The binder covers one face of a helix, the loop leading into it and a few strand residues on its target, a DUF4440 domain-containing protein from Granulicella.

Target sequence: MAVIAVLGVRGTVRAEGQAGSTAHEHKRTLHPKRAEREEVEALEHQWEKAMLAGDVATMDRLLSDDYLGVTITGDLLTKNQQLDRMRDRQLMMTKLQTTESRIKLIGHIAIVTSLAQISGQMDGKAVDGSFRYTRVYQRLSNGSWRITSFEATRVQPGYRLGQHPDSETGQE

Starting minibinder: MELVFKSFEEFDRAFRERYGNEISDLALEGAYWRFIKKNGGGKGLTKEEVLEYYYRYLREDDDEEERRRRRQ

Structure prediction before any mutation:
């Protein structure tokens, strides 16, 4: 199956830029929106891995010192509070599967939304379900990105507008 | 089904060898994971074809299709 062929036959080699003999300037650094989106995509992957691994050092690098997060239970956490809960295993994810991810770039801000299936534990209570969350990154003057905010909302499984909620499979 | 590149390290090394350092390491990391996630690891393509696709992709600043839709 030709999955890459869907990218269009844009595979033809276009030799743009090889005639750069007239440029006495330093090569200009390209800052296309696509490259910035890929940077944020990489950080999303790093965030997912850090949460699944309980990797406090990585999370410390990802979070802004000004970070404020709203947990899936509605609690507000500062950066240090989140890191402490991860150290103490009071904030853990054992499953995190994301879909429907979208990244919007607005100046120095990246806004990420994702649909996620999450299993884990928060403050001794099991967490399991489908959530839609928003994570906001700020690009610093040195070019690095930091997470400034997070909020998640539980999505009811199987619920549609005008429909009664069904019971979950096999319990209660 | 085998991935065309077995790791990010392999992808990064090959990309750098061919295209230099114009694109940030973080952007290459993102491109690699998008490639794995969305495109099935490049089935049916050579390493060279995958590298050329992402080099062109990451250098474009053009949201031309999106801009045309907005004007319609």
């Amino acid at each position: 199956m030709a999955v890459i062929a869907v990218l269009g036959v844009r595979g033809t080699v276009r030799a743009e830029g090889q005639a750069g003999s007239t440029a006495h300037e330093h090569k200009r650094t390209l800052h296309p929106k696509r490259a910035e989106r890929e940077e944020v995509e990489a950080l999303e992957h790093q965030w997912e891995k850090a949460m699944l691994a309980g990797d406090v050092a990585t999370m410390d690098r990802l979070l802004s010192d000004d970070y404020l997060g709203v947990t899936i239970t509605g609690d507000l956490l500062t950066k240090n509070q989140q890191l402490d809960r991860m150290r103490d295993r009071q904030l853990m994810m054992t499953k995190l599967q994301t879909t429907e991810s979208r990244i919007k770039l607005i100046g120095h801000i990246a806004i990420v939304t994702s649909l996620a299936q999450i299993s884990g534990q928060m403050d001794g209570k099991a967490v399991d379900g489908s959530f839609r969350y928003t994570r906001v990154y700020q690009r610093l003057s040195n070019g690095s990105w930091r997470i400034t905010s997070f909020e998640a909302t539980r999505v009811q499984p199987g619920y549609r507008l005008g429909q009664h909620p069904d019971s979950e499979t096999g319990q209660e | 089904m085998e991935l065309v590149f077995k790791s990010f390290e392999e992808f990064d090394r090959a990309f750098r060898e061919r295209y230099g350092n114009e694109i940030s390491d973080l952007a290459l990391e993102g491109a690699y994971w998008r490639f794995i996630k969305k495109n099935g690891g490049g089935k049916g393509l050579t390493k060279e074809e995958v590298l050329e696709y992402y080099y062109r992709y990451l250098r474009e600043d053009d949201d031309e299709e999106e801009r045309r839709r907005r004007r319609q």

All structures and binding outcomes here are computed, and none has been checked by experiment. Each trial mutates the baseline, the best design so far, and its mutations are kept only if it does better.

## Trial 1

Q: Binder E22 grazes target L30, and binder L26, in helix 2, packs against target E39, A42 and L43. Do E22D and L26E strengthen predicted binding?

A: No, predicted binding weakens, and no reliable pose emerges. Glutamate probably suits the nonpolar A42 and L43 poorly and repels E39.

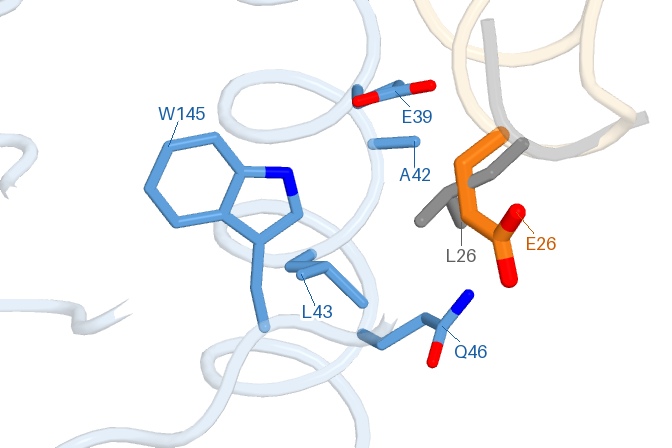
L26E near target E39, A42 and L43, with the old side chain gray, the new one orange and target residues blue. The close-ups each come from a single predicted structure, whose polar contacts are dashed; only those that persist from model to model count as bonds in the text.

## Trial 2

Q: The backbone of binder A31 hydrogen-bonds to target E38, while binder loop residue D61 brushes target H31 and K33. Would A31H and D61A hurt modelled binding?

A: Yes, it would suffer greatly, leaving the placement uncertain. Histidine may crowd the backbone's approach to E38, and alanine removes a negative charge near K33.

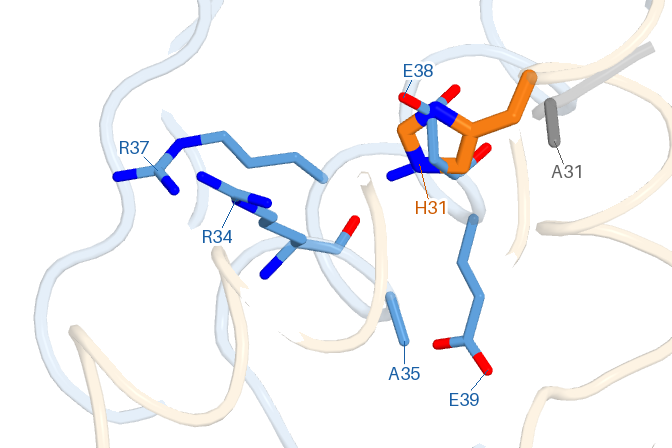
A31H overlaid on the baseline pose, near target A35, E38 and E39.

## Trial 3

Q: Binder K37 hardly reaches target E41, whereas binder L58, in helix 3, rests on target A35 and E38. How does a design with K37M and L58N compare with the baseline?

A: It is predicted to underperform, with no dependable pose. Short, polar asparagine probably covers A35 less well than leucine.

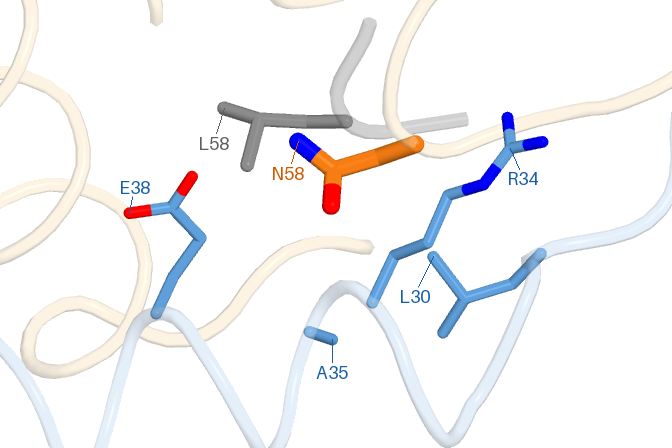
L58N with target R34, A35 and E38.

## Trial 4

Q: Binder A31 bonds through its backbone to target E38, and binder N39 has no regular partner on the target. Do A31Q and N39L bring stronger predicted binding?

A: No, it weakens sharply, and the pose is unresolved. Glutamine, like histidine, may be too large at position 31, though neither is tested alone.

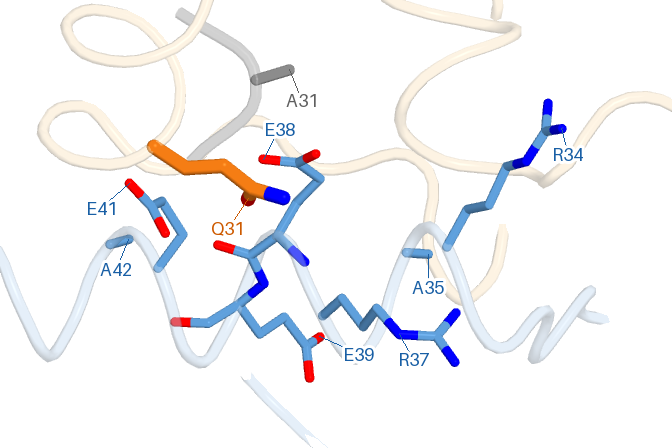
A31Q overlaid on the baseline pose, near target E38, E39 and A42.

## Trial 5

Q: In the binder's helix 3, R56 makes no lasting target contact, while Y57 lies against target R34 and E38, hydrogen-bonding to the latter. Would R56Y and Y57H harm computed binding?

A: Yes, it would suffer, and no clear pose forms. Histidine is likely too short to place a donor where tyrosine's hydroxyl sits.

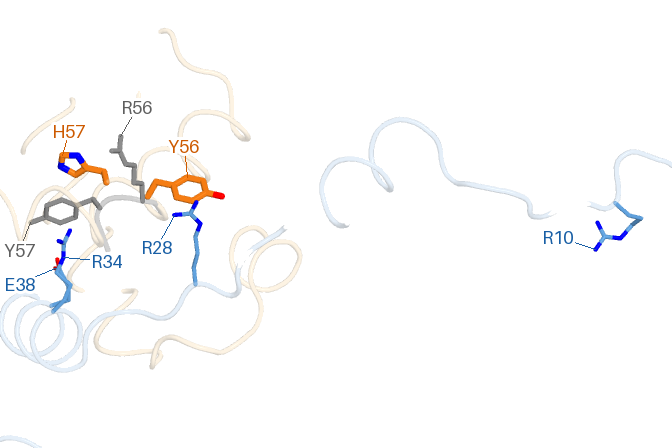
Y57H and R56Y with target R28, R34 and E38.

## Trial 6

Q: Binder L58 covers target A35 and E38, and binder D61 skims target H31 and K33. How do L58N and D61A together affect the design?

A: It is predicted to fall far below the baseline, without a trustworthy pose. The drop exceeds that of L58N with K37M, suggesting that losing aspartate carries its own cost.

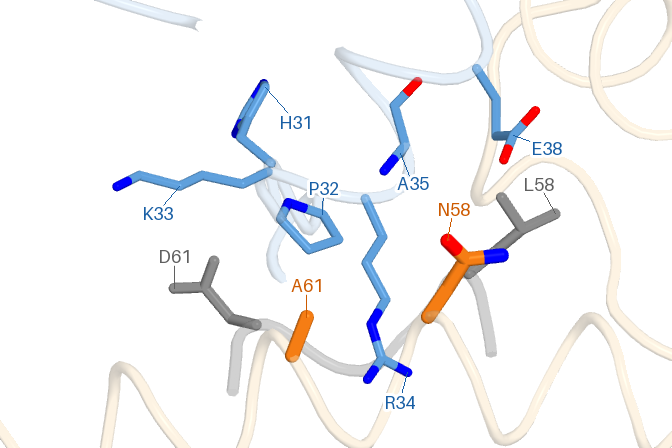
L58N and D61A overlaid on the baseline pose, near target K33, A35 and E38.

## Trial 7

Q: Binder E29 packs against target A42 and hydrogen-bonds to Q46, while binder L58 sits on target A35 and E38. Do E29N and L58Y improve modelled binding?

A: No, it weakens, and the binder's position is uncertain. Asparagine may fall short of Q46, and tyrosine may be too bulky for leucine's place.

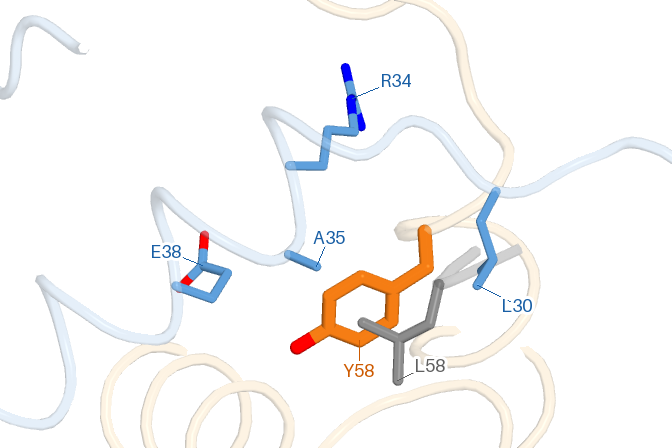
L58Y with target R34, A35 and E38.

## Trial 8

Q: Binder Y57 contacts target R34 and hydrogen-bonds to E38, and binder D61 lightly touches target H31 and K33. Would predicted binding suffer with Y57I and D61R?

A: Yes, severely, with no convincing pose. Isoleucine's side chain cannot hydrogen-bond, and arginine probably meets repulsion around target K33.

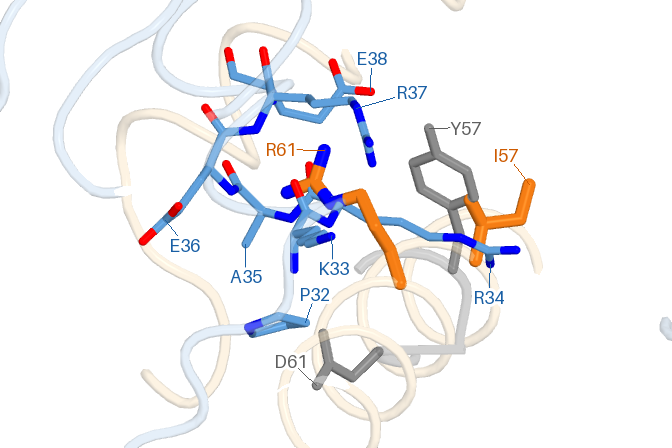
D61R and Y57I overlaid on the baseline pose, near target K33, R34 and E38.

## Trial 9

Q: Binder D12, in helix 1, has no steady target contact, and binder W33, in helix 2, leans on target H45. How does the design fare with D12N and W33Y?

A: It is predicted to outperform the baseline, so both mutations are kept. The pose shifts, and neither new residue touches the target consistently, so the contacts do not explain the gain.

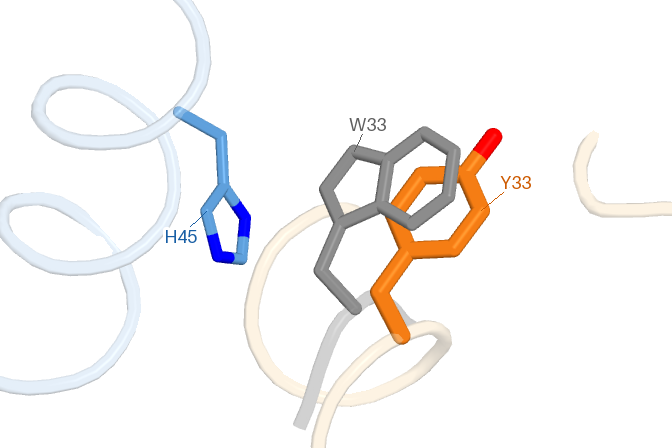
W33Y with target H45.

## Trial 10

Q: Binder R34 forms a salt bridge with target E38 but now also lies near the positively charged target R37. Binder F35 has no lasting target contact. Do R34H and F35M strengthen predicted binding?

A: Yes, much stronger binding is predicted, and both mutations join the baseline. The pose shifts again, with H34 only grazing E38 and M35 making no steady contact. Relieving repulsion from R37 may outweigh the lost salt bridge, though F35M could also contribute.

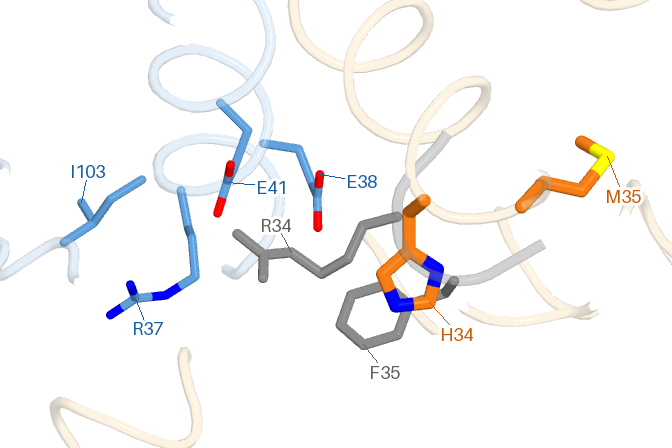
R34H and F35M with target R37, E38 and E41.

## Trial 11

Q: Binder A27 nestles against target A35. Binder loop residue E60 holds target R34 through packing, a salt bridge and a backbone hydrogen bond. Would A27Q and E60W hurt computed binding?

A: Yes, it would suffer heavily, leaving no reliable pose. Tryptophan cannot keep the salt bridge, and glutamine may not fit against A35.

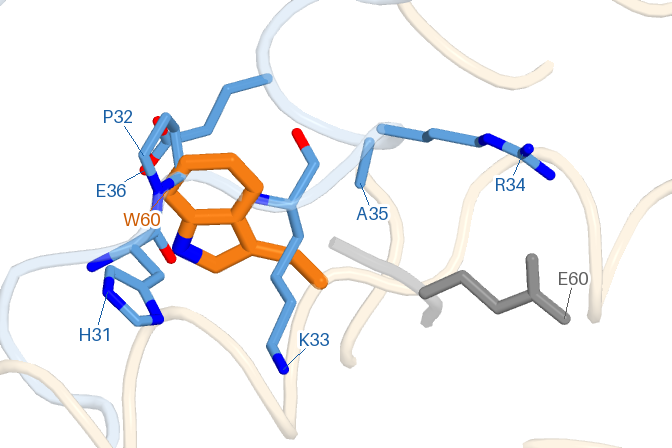
E60W overlaid on the baseline pose, near target K33, R34 and A35.

## Trial 12

Q: In the binder's loops, S24 hydrogen-bonds to target E39, and D61 now forms a salt bridge with target K33. How does a design with S24Y and D61Y compare with the baseline?

A: It is predicted to underperform. In a shifted pose, Y24 only brushes target E39 and R139, while Y61 packs against target H31 and K33. That packing apparently fails to repay the lost polar interactions.

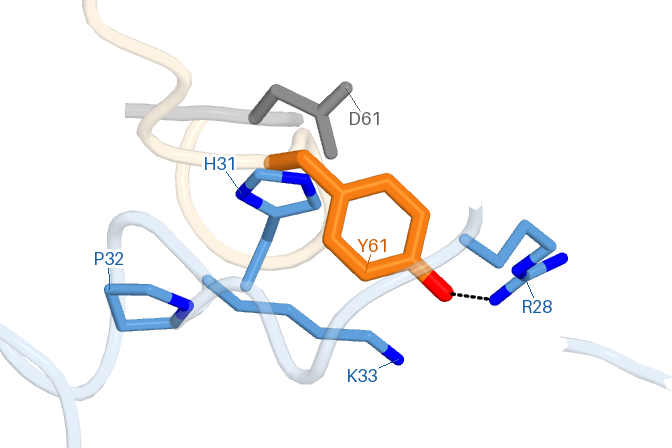
D61Y with target H31, P32 and K33.

## Trial 13

Q: Binder A27 sits against target A35, and binder H34 just reaches target E38. Do A27K and H34L bring stronger modelled binding?

A: No, it weakens greatly, with no settled pose. Lysine, like glutamine, may overfill the space at position 27, although leucine beside the charged E38 could share the blame.

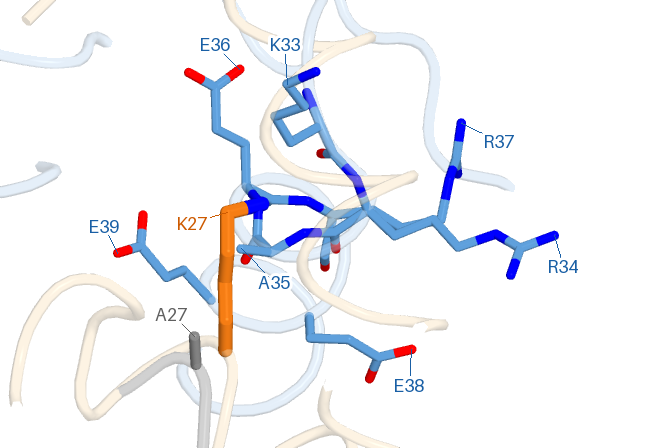
A27K overlaid on the baseline pose, near target A35, E38 and E39.

## Trial 14

Q: Binder L58 packs against target A35 and E38 and now shares a backbone hydrogen bond with A35. Binder R68, in helix 4, has no regular target contact. Would L58V and R68Y harm predicted binding?

A: Yes, by a wide margin. The pose moves, V58 merely skims target P32, R34 and A35, and Y68 finds no steady partner. Valine is nonpolar but seemingly lacks leucine's reach, and its branching near the backbone suits a helix less well.

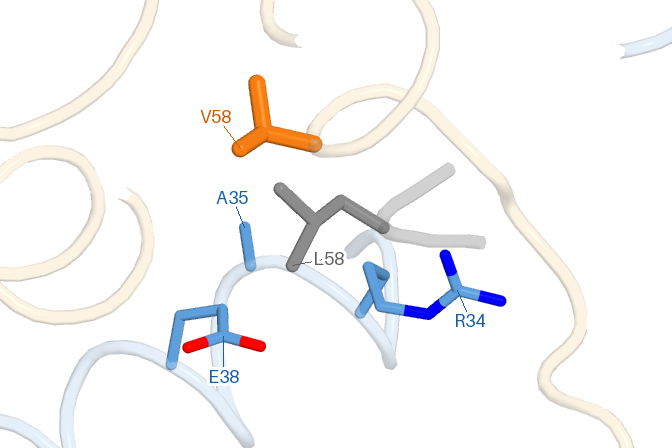
L58V with target R34, A35 and E38.

## Trial 15

Q: Binder E29 touches target A42 and hydrogen-bonds to Q46, while binder Y33 now packs against and hydrogen-bonds to target H45. What do E29R and Y33R do to the design?

A: It is predicted to do far worse than the baseline, with an uncertain pose. Two flexible, positive side chains probably cannot reproduce glutamate's bond to Q46 or the ring's fit against H45.

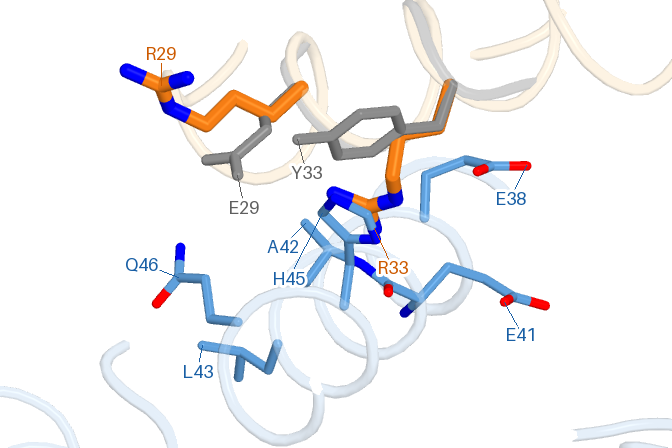
Y33R and E29R overlaid on the baseline pose, near target A42, H45 and Q46.

## Trial 16

Q: Binder L58 rests on target A35 and E38, with a backbone bond to A35, and binder R69 makes no lasting target contact. Do L58Q and R69E strengthen computed binding?

A: No, it drops steeply, and no dependable pose remains. Glutamine has the length, but its polar tip likely makes a poor substitute for leucine's nonpolar branches.

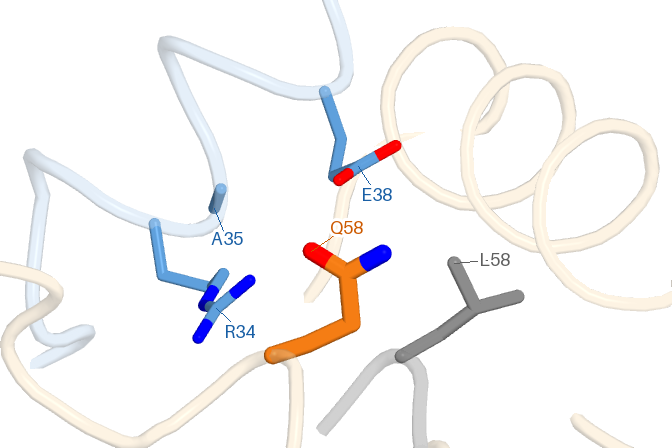
L58Q with target R34, A35 and E38.

## What this target wants

The best design comes from trial 10 and carries D12N, W33Y, R34H and F35M. It is predicted to bind far better than the start, with a confidently modelled interface.

Final sequence: MELVFKSFEEFNRAFRERYGNEISDLALEGAYYHMIKKNGGGKGLTKEEVLEYYYRYLREDDDEEERRRRRQ

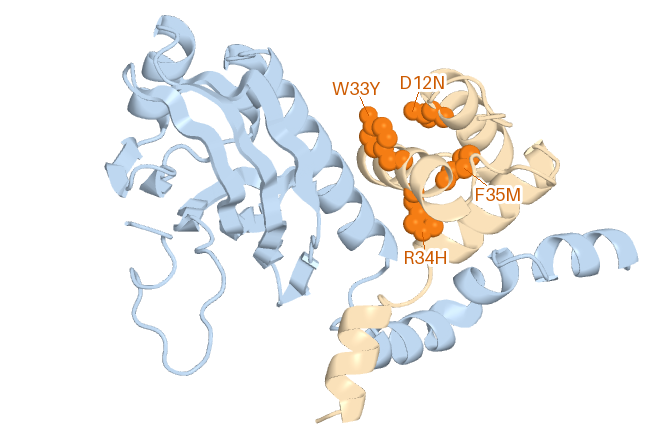
The final complex, with the target pale blue, the binder pale orange and side chains that differ from the start as orange spheres.

Because mutations come in pairs, preferences at single positions are inferences. Along the target's helix, the predictions favor leucine at binder position 26, over target A42 and L43, and at 58, over target A35 and E38. They also favor small alanines at binder positions 27 and 31. Hydrogen bonds surround this packing: binder S24 to target E39, binder E29 to target Q46, binder Y33 to target H45 and binder Y57 to target E38.

The target's positive patch appears to want acidic partners. Binder E60 and D63 pair with target R34, binder D61 with target K33, and binder D62 with target R37, against which binder E64 also packs. Binder positions 62 to 64 are untested.

The predictions argue against enlarging the two alanines, making either leucine polar, resizing L58, shortening Y57 or removing the loop's negative charges. They also suggest keeping positive side chains away from target R37, even at the price of a salt bridge.